Designing a minibinder against Orrella LptE

How does a small protein grip a surface where an exposed strand edge and a hydrophobic patch lie among charges of both signs? The edge offers backbone hydrogen bonds and the patch offers nonpolar packing, but nearby charges need either a partner or water. This is the problem posed by a site on the LPS-assembly lipoprotein LptE from Orrella.

Target sequence: MLALTILLTACGFRLQGTTPLPFERLSITIPDNTQFGADVRRAIRAASPDTVIVSNEPLLKGEKPNFQAQLQQVSVSRNIREVSLNPQGRVEEYELTLIFTFRLVNARSEIILPDTTLVTVRDLPYDDNVVQAKEGEIATLFEQMQRSMVDRLMRRITSPDVIQTYERLERKAAQEK

Starting binder, 72 residues: MSRENITEKELEAIRAAGRALDNKEELSIEDAFIFFKAKARLEGKKAFSISYNPDDPEQIREIKEVVEKYLQ

Computed backbone of the complex, before any changes:
Amino acid sequence: MLALTILLTACGFRLQGTTPLPFERLSITIPDNTQFGADVRRAIRAASPDTVIVSNEPLLKGEKPNFQAQLQQVSVSRNIREVSLNPQGRVEEYELTLIFTFRLVNARSEIILPDTTLVTVRDLPYDDNVVQAKEGEIATLFEQMQRSMVDRLMRRITSPDVIQTYERLERKAAQEK
Amino acid sequence: MSRENITEKELEAIRAAGRALDNKEELSIEDAFIFFKAKARLEGKKAFSISYNPDDPEQIREIKEVVEKYLQ
Repeated sequence: MLALTILLTACGFRLQGTTPLPFERLSITIPDNTQFGADVRRAIRAASPDTVIVSNEPLLKGEKPNFQAQLQQVSVSRNIREVSLNPQGRVEEYELTLIFTFRLVNARSEIILPDTTLVTVRDLPYDDNVVQAKEGEIATLFEQMQRSMVDRLMRRITSPDVIQTYERLERKAAQEK
Repeated sequence: MSRENITEKELEAIRAAGRALDNKEELSIEDAFIFFKAKARLEGKKAFSISYNPDDPEQIREIKEVVEKYLQ
């Protein structure tokens, strides 16, 4: 009686917030010498502590990748647009856009997640009373946008569809031995 | 022609771009903004929009050309 009840309650528990990646070894091509690349790696280590982020540099000719999946940066672009001018022709507002395109592949170069573009947009009002260099304000806002982008990236790559596709491809490969 | 009118801030951004090329690093957002505004100004163009993509080979070539022109 009680043993059956325990099994049924175990099925009802849900994972909230963070879902670990199914990969034991992950390669990341986002440059590690940038704040964005460092933040992505930090977020992955926090969400998936059992995942090892492998080095991108070692390559042996003719032999198998030392990863189960690779998170590939396709492009990153930072756009700054002057949106509003006053009657004297001076800028009153900047529009800042961060565009990040990535994909996820397995060790056989099969697509787990095709090219996916994430976009974050912010407006920066211009204030002539501020003495601080405008370029510094722009850089600070892009740093905030990058942190938001890391969160969105993490949600996308831990989605159930991504995990299911990876596992399906691995099952297929195991059957075709 | 427009070389004689480079500001110190613009010249510093061009020097930073040269170092970034040599070290295979991205420009900071501040330096990229100053750099591309300066490039447009020196070419006699109006720049209402600036896009920086450090992975774009055309932009890497464009940066290299400006650095060579103004820094030797």

At the start, the binder's strand, Ile50 to Tyr52, pairs with the target strand bearing Arg78 and Ile80. The binder's second helix rests against that strand and the target helix carrying Glu135, Ile138, Ala139 and Phe142. Each mutant is made from, and compared with, the incumbent, meaning the best design so far. All structures and binding changes here are computed predictions, not observations.

1. Q: Does K37R affect how the binder binds the target? A: It doesn't appear to in the prediction, so the starting design stays. Lys37, on the binder's second helix, forms a salt bridge with target Glu82, whereas arginine only grazes target Tyr94. The tie suggests that this bridge is dispensable.

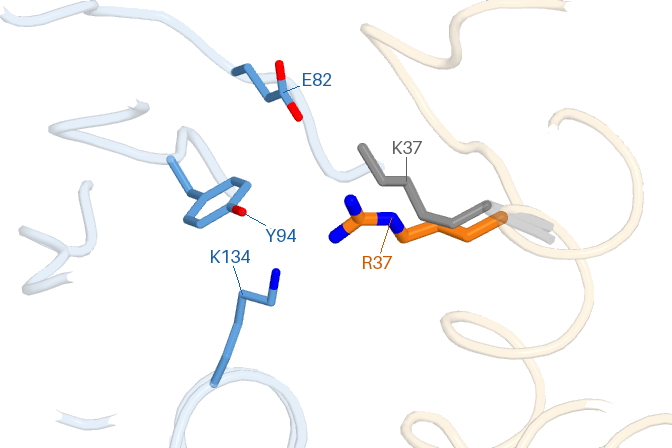
K37R, with the old side chain gray, the new one orange, and target Glu82, Tyr94 and Lys134 blue. Only one of the repeated predictions is pictured each time, with dashes for its possible hydrogen bonds; the text counts only contacts that most of the models share.

2. Q: Compared with the incumbent, does the G18A version have improved binding? A: Yes, predicted binding improves, and G18A is carried forward. Neither residue at this first-helix position makes steady contact with the target. Alanine favors helices more than glycine does and may steady the fold. Elsewhere, binder Phe33 gains contact with target Tyr94, and binder Ser49 with target Arg81.

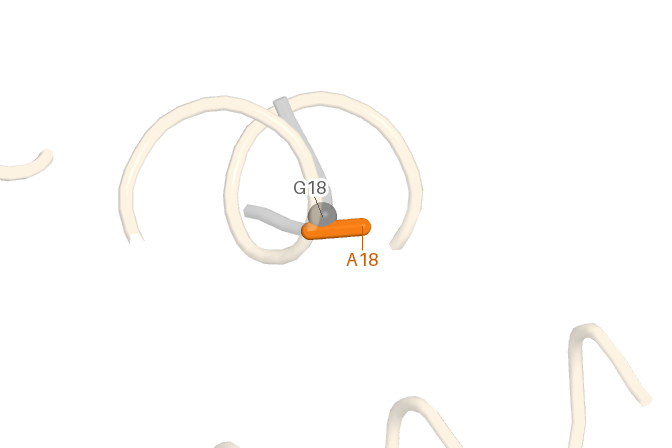
G18A, with no target residue near enough to draw.

3. Q: Put plainly, does I50Q help or harm binding? A: It harms predicted binding greatly. The backbone of binder Ile50 hydrogen-bonds to that of target Ile80, but the mutant cannot be placed reliably on the target. Glutamine has the same backbone groups, so isoleucine's hydrophobic, strand-favoring side chain probably helps hold them in position.

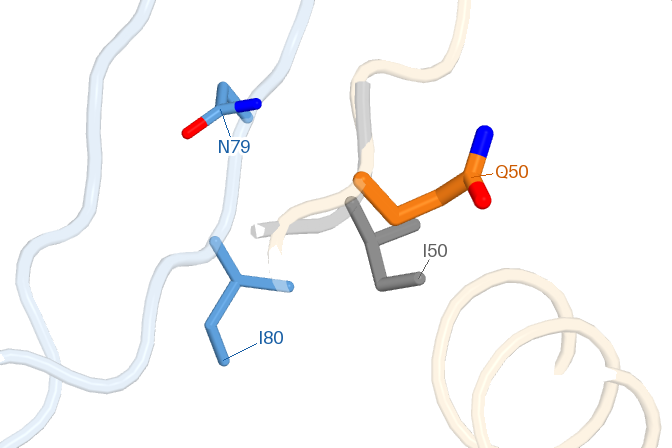
I50Q beside target Asn79 and Ile80.

4. Q: With Y52W, does the binder become less sticky toward the target? A: Yes, it is predicted to be less sticky. Binder Tyr52 pairs backbone to backbone with target Arg78, while tryptophan keeps no lasting contact. The binder shifts, and its Ile29 leaves target Arg78 and Ile80. The larger ring may not fit the original arrangement, and new contacts elsewhere apparently fail to compensate.

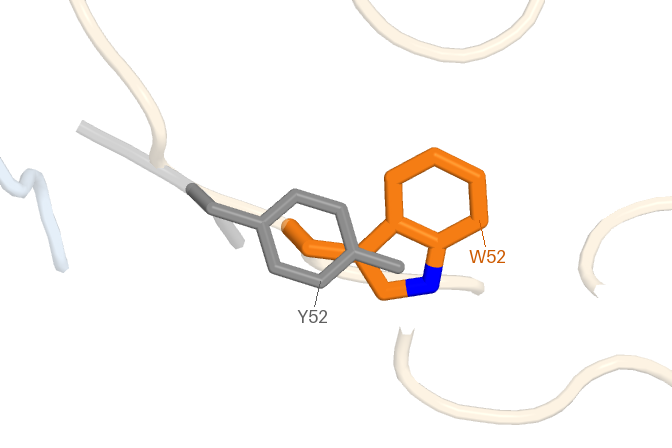
Y52W, with the old binder laid onto the new pose and no target residue close enough to show.

5. Q: True or false: the K46R mutant would outperform the incumbent? A: True, it is predicted to bind better, and K46R joins G18A. Binder Lys46 sits in a loop without a steady partner, whereas arginine forms a salt bridge with target Glu82. Its longer reach and flat guanidinium group probably suit that carboxylate.

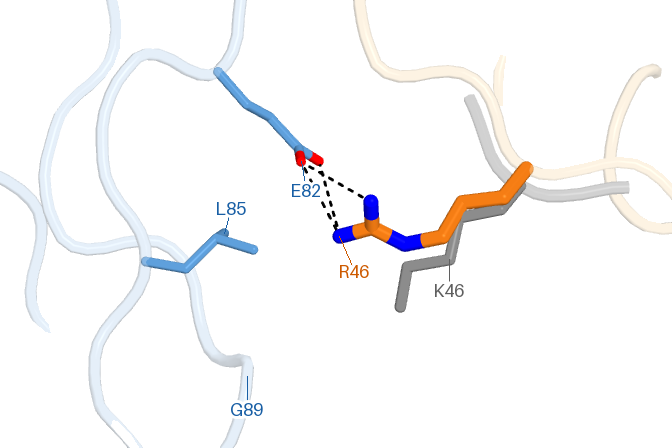
K46R with target Glu82, Leu85 and Gly89.

6. Q: Does F33R have an effect on binding? A: It seems to: modelled binding weakens. Phe33, on the binder's second helix, lies against target Ile80 and Tyr94. With arginine the binder docks differently, and the new side chain pairs with target Glu95 while approaching the like charge of target Arg81. A charge seems a poor replacement for a ring on this nonpolar patch.

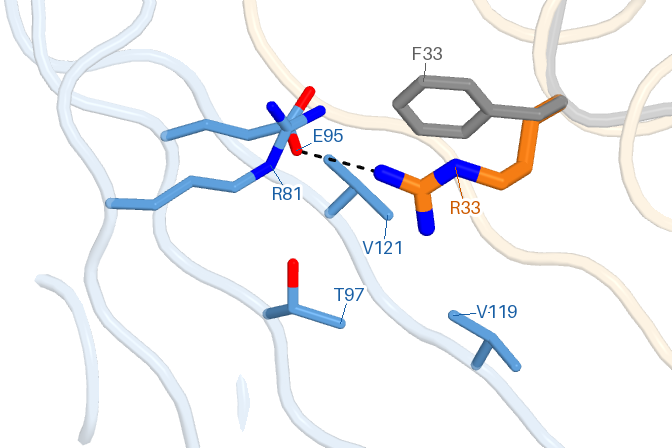
F33R, with the old binder laid onto the new pose, near target Arg81, Glu95 and Thr97.

7. Q: Does the P54I version bind better than the incumbent? A: No, computed binding declines. Pro54, in the loop after the binder's strand, touches target Val76, and isoleucine loses that contact. The binder shifts, taking its Ile29 off target Arg78 and Ile80. Proline's rigid ring may set the shape of this loop.

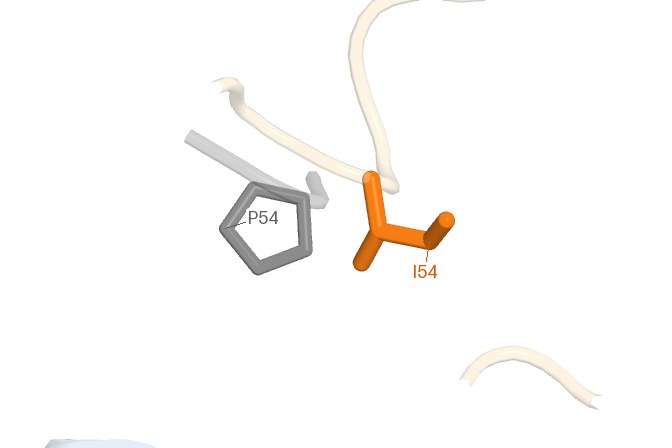
P54I, with the old binder overlaid on the new pose and no target residue within drawing range.

8. Q: Does S49M help the binder or harm it? A: It harms it, with a large predicted loss of binding. Ser49, on the binder's strand, rests against target Arg81, and methionine touches both Arg81 and Asn79. The contacts do not explain the loss, though a greasy side chain may be ill suited to these polar neighbors.

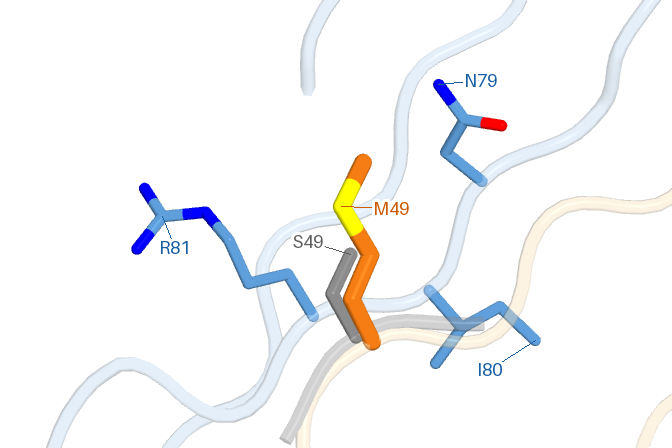
S49M alongside target Asn79, Ile80 and Arg81.

9. Q: Does I34N make the binder less sticky? A: Yes, less sticky in the prediction. Neither the incumbent's Ile34, on the second helix, nor its replacement steadily touches the target. Binder Lys37 loses its bridge to target Glu82, but K37R gives that up without penalty. Asparagine's poor helix propensity is a plausible cause.

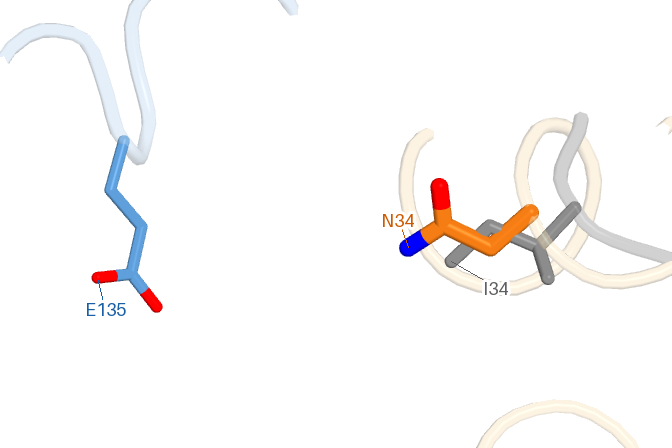
I34N near target Glu135.

10. Q: True or false: S49Q would beat the incumbent at binding? A: False, the two are predicted to tie, and serine stays. Glutamine keeps the contact with target Arg81, while binder Phe33 trades target Tyr94 for Lys134 and Glu135. Glutamine is about as long as methionine, so polarity seems to matter more than length here.

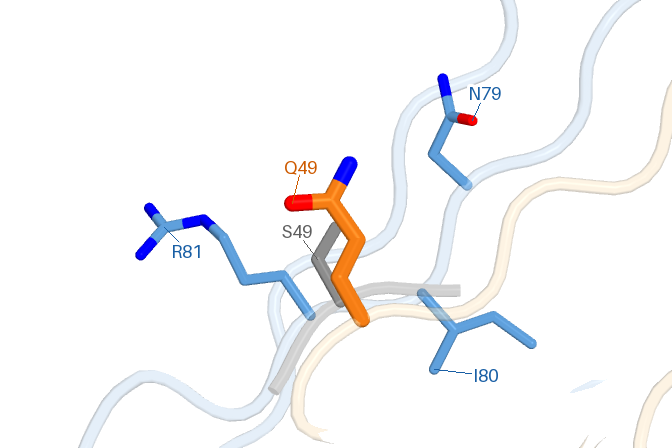
S49Q with target Asn79, Ile80 and Arg81.

11. Q: Does N53V change how the binder binds? A: It seems to: predicted binding weakens sharply. Valine, like binder Asn53, lies against target Ser77, but the binder's neighboring Pro54 comes away from target Val76. A side chain that branches next to the backbone may distort the turn out of the strand.

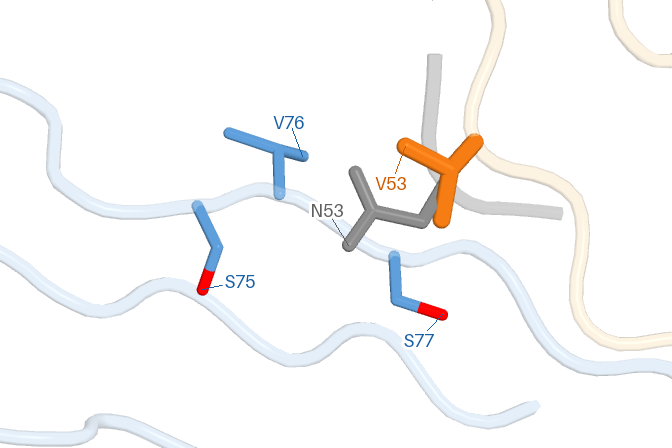
N53V beside target Ser75, Val76 and Ser77.

12. Q: Set against the incumbent, does I29L improve binding? A: No, modelled binding declines steeply. Ile29, on the binder's second helix, nestles among target Arg78, Ile80, Ala139 and Phe142. Leucine keeps only Arg78 and Phe142. Since the side chains are isomers, this hollow appears to select for shape as well as hydrophobicity.

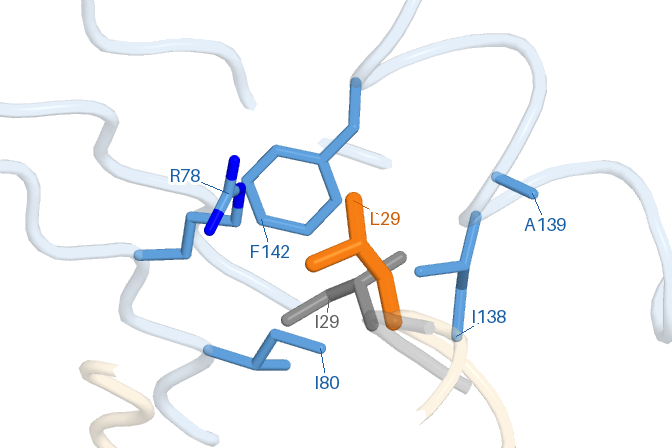
I29L among target Arg78, Ile80, Ile138, Ala139 and Phe142.

13. Q: Is D55N a help or a harm to binding? A: Neither, really, as computed, so the incumbent stands. Asp55, in the binder's loop, hydrogen-bonds to target Gln73, and asparagine does the same. The negative charge looks unnecessary for engaging this neutral amide.

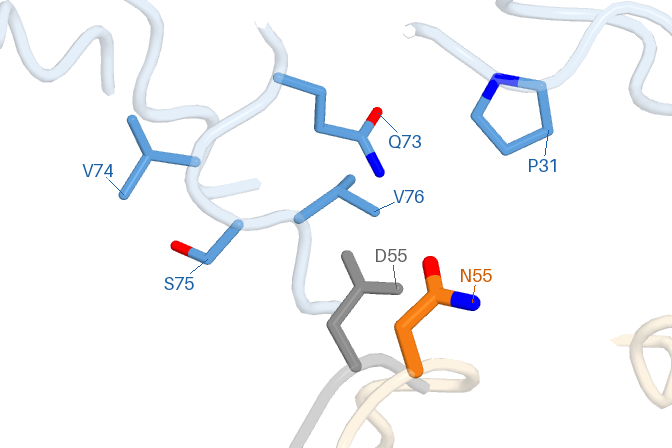
D55N with target Pro31, Gln73, Val74, Ser75 and Val76.

14. Q: Is the S49K mutant less sticky toward the target? A: Yes, it is predicted to be far less sticky. Binder Ser49 touches target Arg81, but with lysine no trustworthy bound arrangement emerges. Repulsion between the positive charges is a reasonable inference, given that neutral, polar glutamine is tolerated.

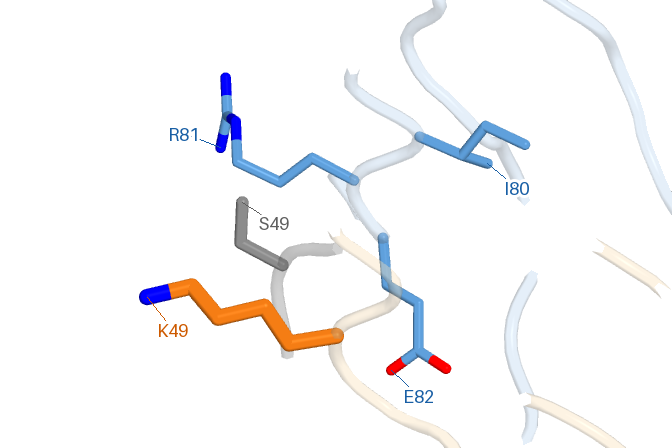
S49K near target Ile80, Arg81 and Glu82.

15. Q: True or false: N53E would bind better than the incumbent? A: False, the prediction is a tie, and the substitution is not kept. Glutamate rests on target Ser77 just as binder Asn53 does. Unlike valine, it has no branch next to the backbone, which may be why the loop accepts it.

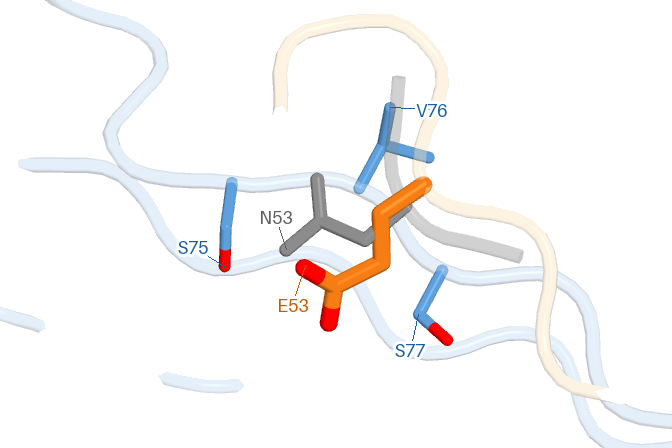
N53E alongside target Ser75, Val76 and Ser77.

16. Q: Does N53R make a difference to binding? A: It seems to: predicted binding improves greatly, and this mutant becomes the incumbent. Arginine keeps asparagine's contact with target Ser77. Elsewhere, binder Lys24 gains a backbone hydrogen bond to target Asn33, and binder Glu26 a salt bridge with target Arg78. The benefit may be indirect, since the local contact does not explain it.

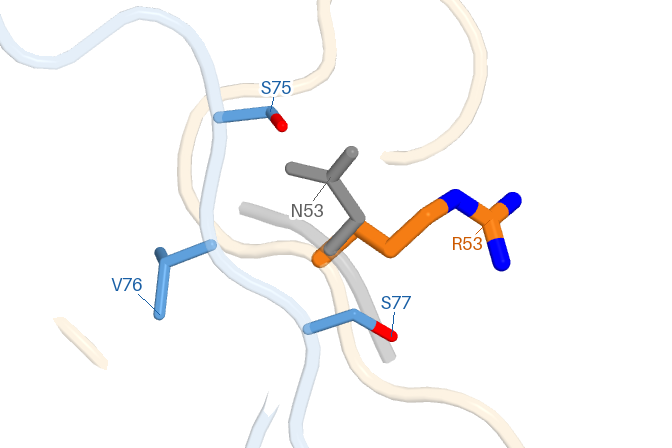
N53R with target Ser75, Val76 and Ser77.

17. Q: Does the A47Y version improve on the incumbent's binding? A: No, computed binding falls a long way. Alanine and tyrosine alike only brush target Glu82 from the loop before the binder's strand. However, binder Lys24 loses its bond to target Asn33, and binder Ile29 parts from target Ile80. The bulky ring may disturb how the binder sits.

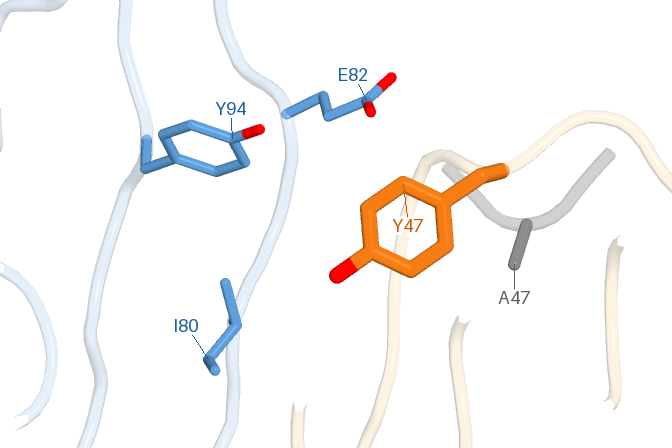
A47Y near target Ile80, Glu82 and Tyr94.

18. Q: In plain terms, does Y52I help or harm? A: Neither, really: predicted binding is about the same, and tyrosine stays. Isoleucine preserves the strand's backbone bond to target Arg78, which tryptophan loses, so pairing seems to matter more than an aromatic ring. Binder Ile29 leaves target Ile80 and binder Glu26 loses its bridge to target Arg78, suggesting that this bridge alone does not explain the gain from N53R.

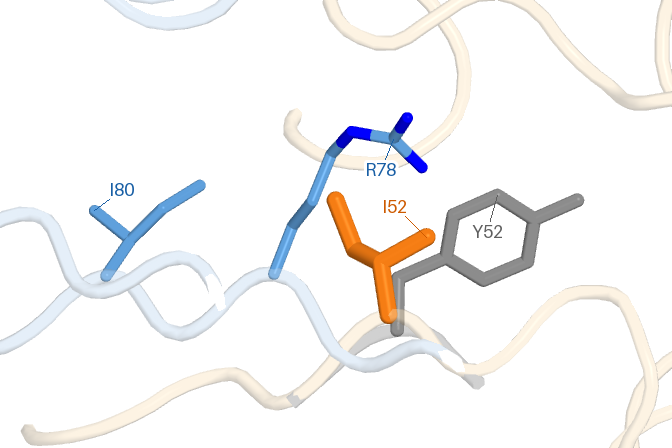
Y52I beside target Arg78 and Ile80.

The best design is G18A+K46R+N53R. It is predicted to bind far better than the start, and its interface is modelled with confidence.

Final sequence: MSRENITEKELEAIRAAARALDNKEELSIEDAFIFFKAKARLEGKRAFSISYRPDDPEQIREIKEVVEKYLQ

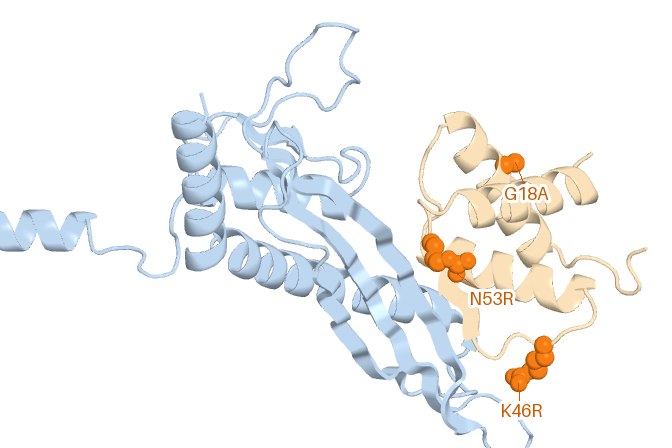
The whole final complex, with the target pale blue, the binder pale orange and the side chains changed by G18A+K46R+N53R as orange spheres.

What does this target want from a binder? The predictions favor backbone pairing of binder residues 48, 50 and 52 with target Glu82, Ile80 and Arg78. They prefer isoleucine to glutamine at 50, and tyrosine or isoleucine to tryptophan at 52. Alongside, they favor binder Ile29 and Phe33 on the hydrophobic patch around target Ile80 and Ile138, where even leucine at 29 is costly and arginine at 33 changes the docking.

Around this core, the predictions favor arginine at binder position 46, facing target Glu82, and especially at 53, where glutamate merely matches asparagine and valine does much worse. They also favor proline at 54 and a neutral polar residue at 49, while aspartate and asparagine serve equally at 55. Methionine or lysine at 49 and tyrosine at 47 are best avoided. Finally, they prefer alanine to glycine at 18 and isoleucine to asparagine at 34, which suggests that stable binder helices matter even where direct contact is slight or absent.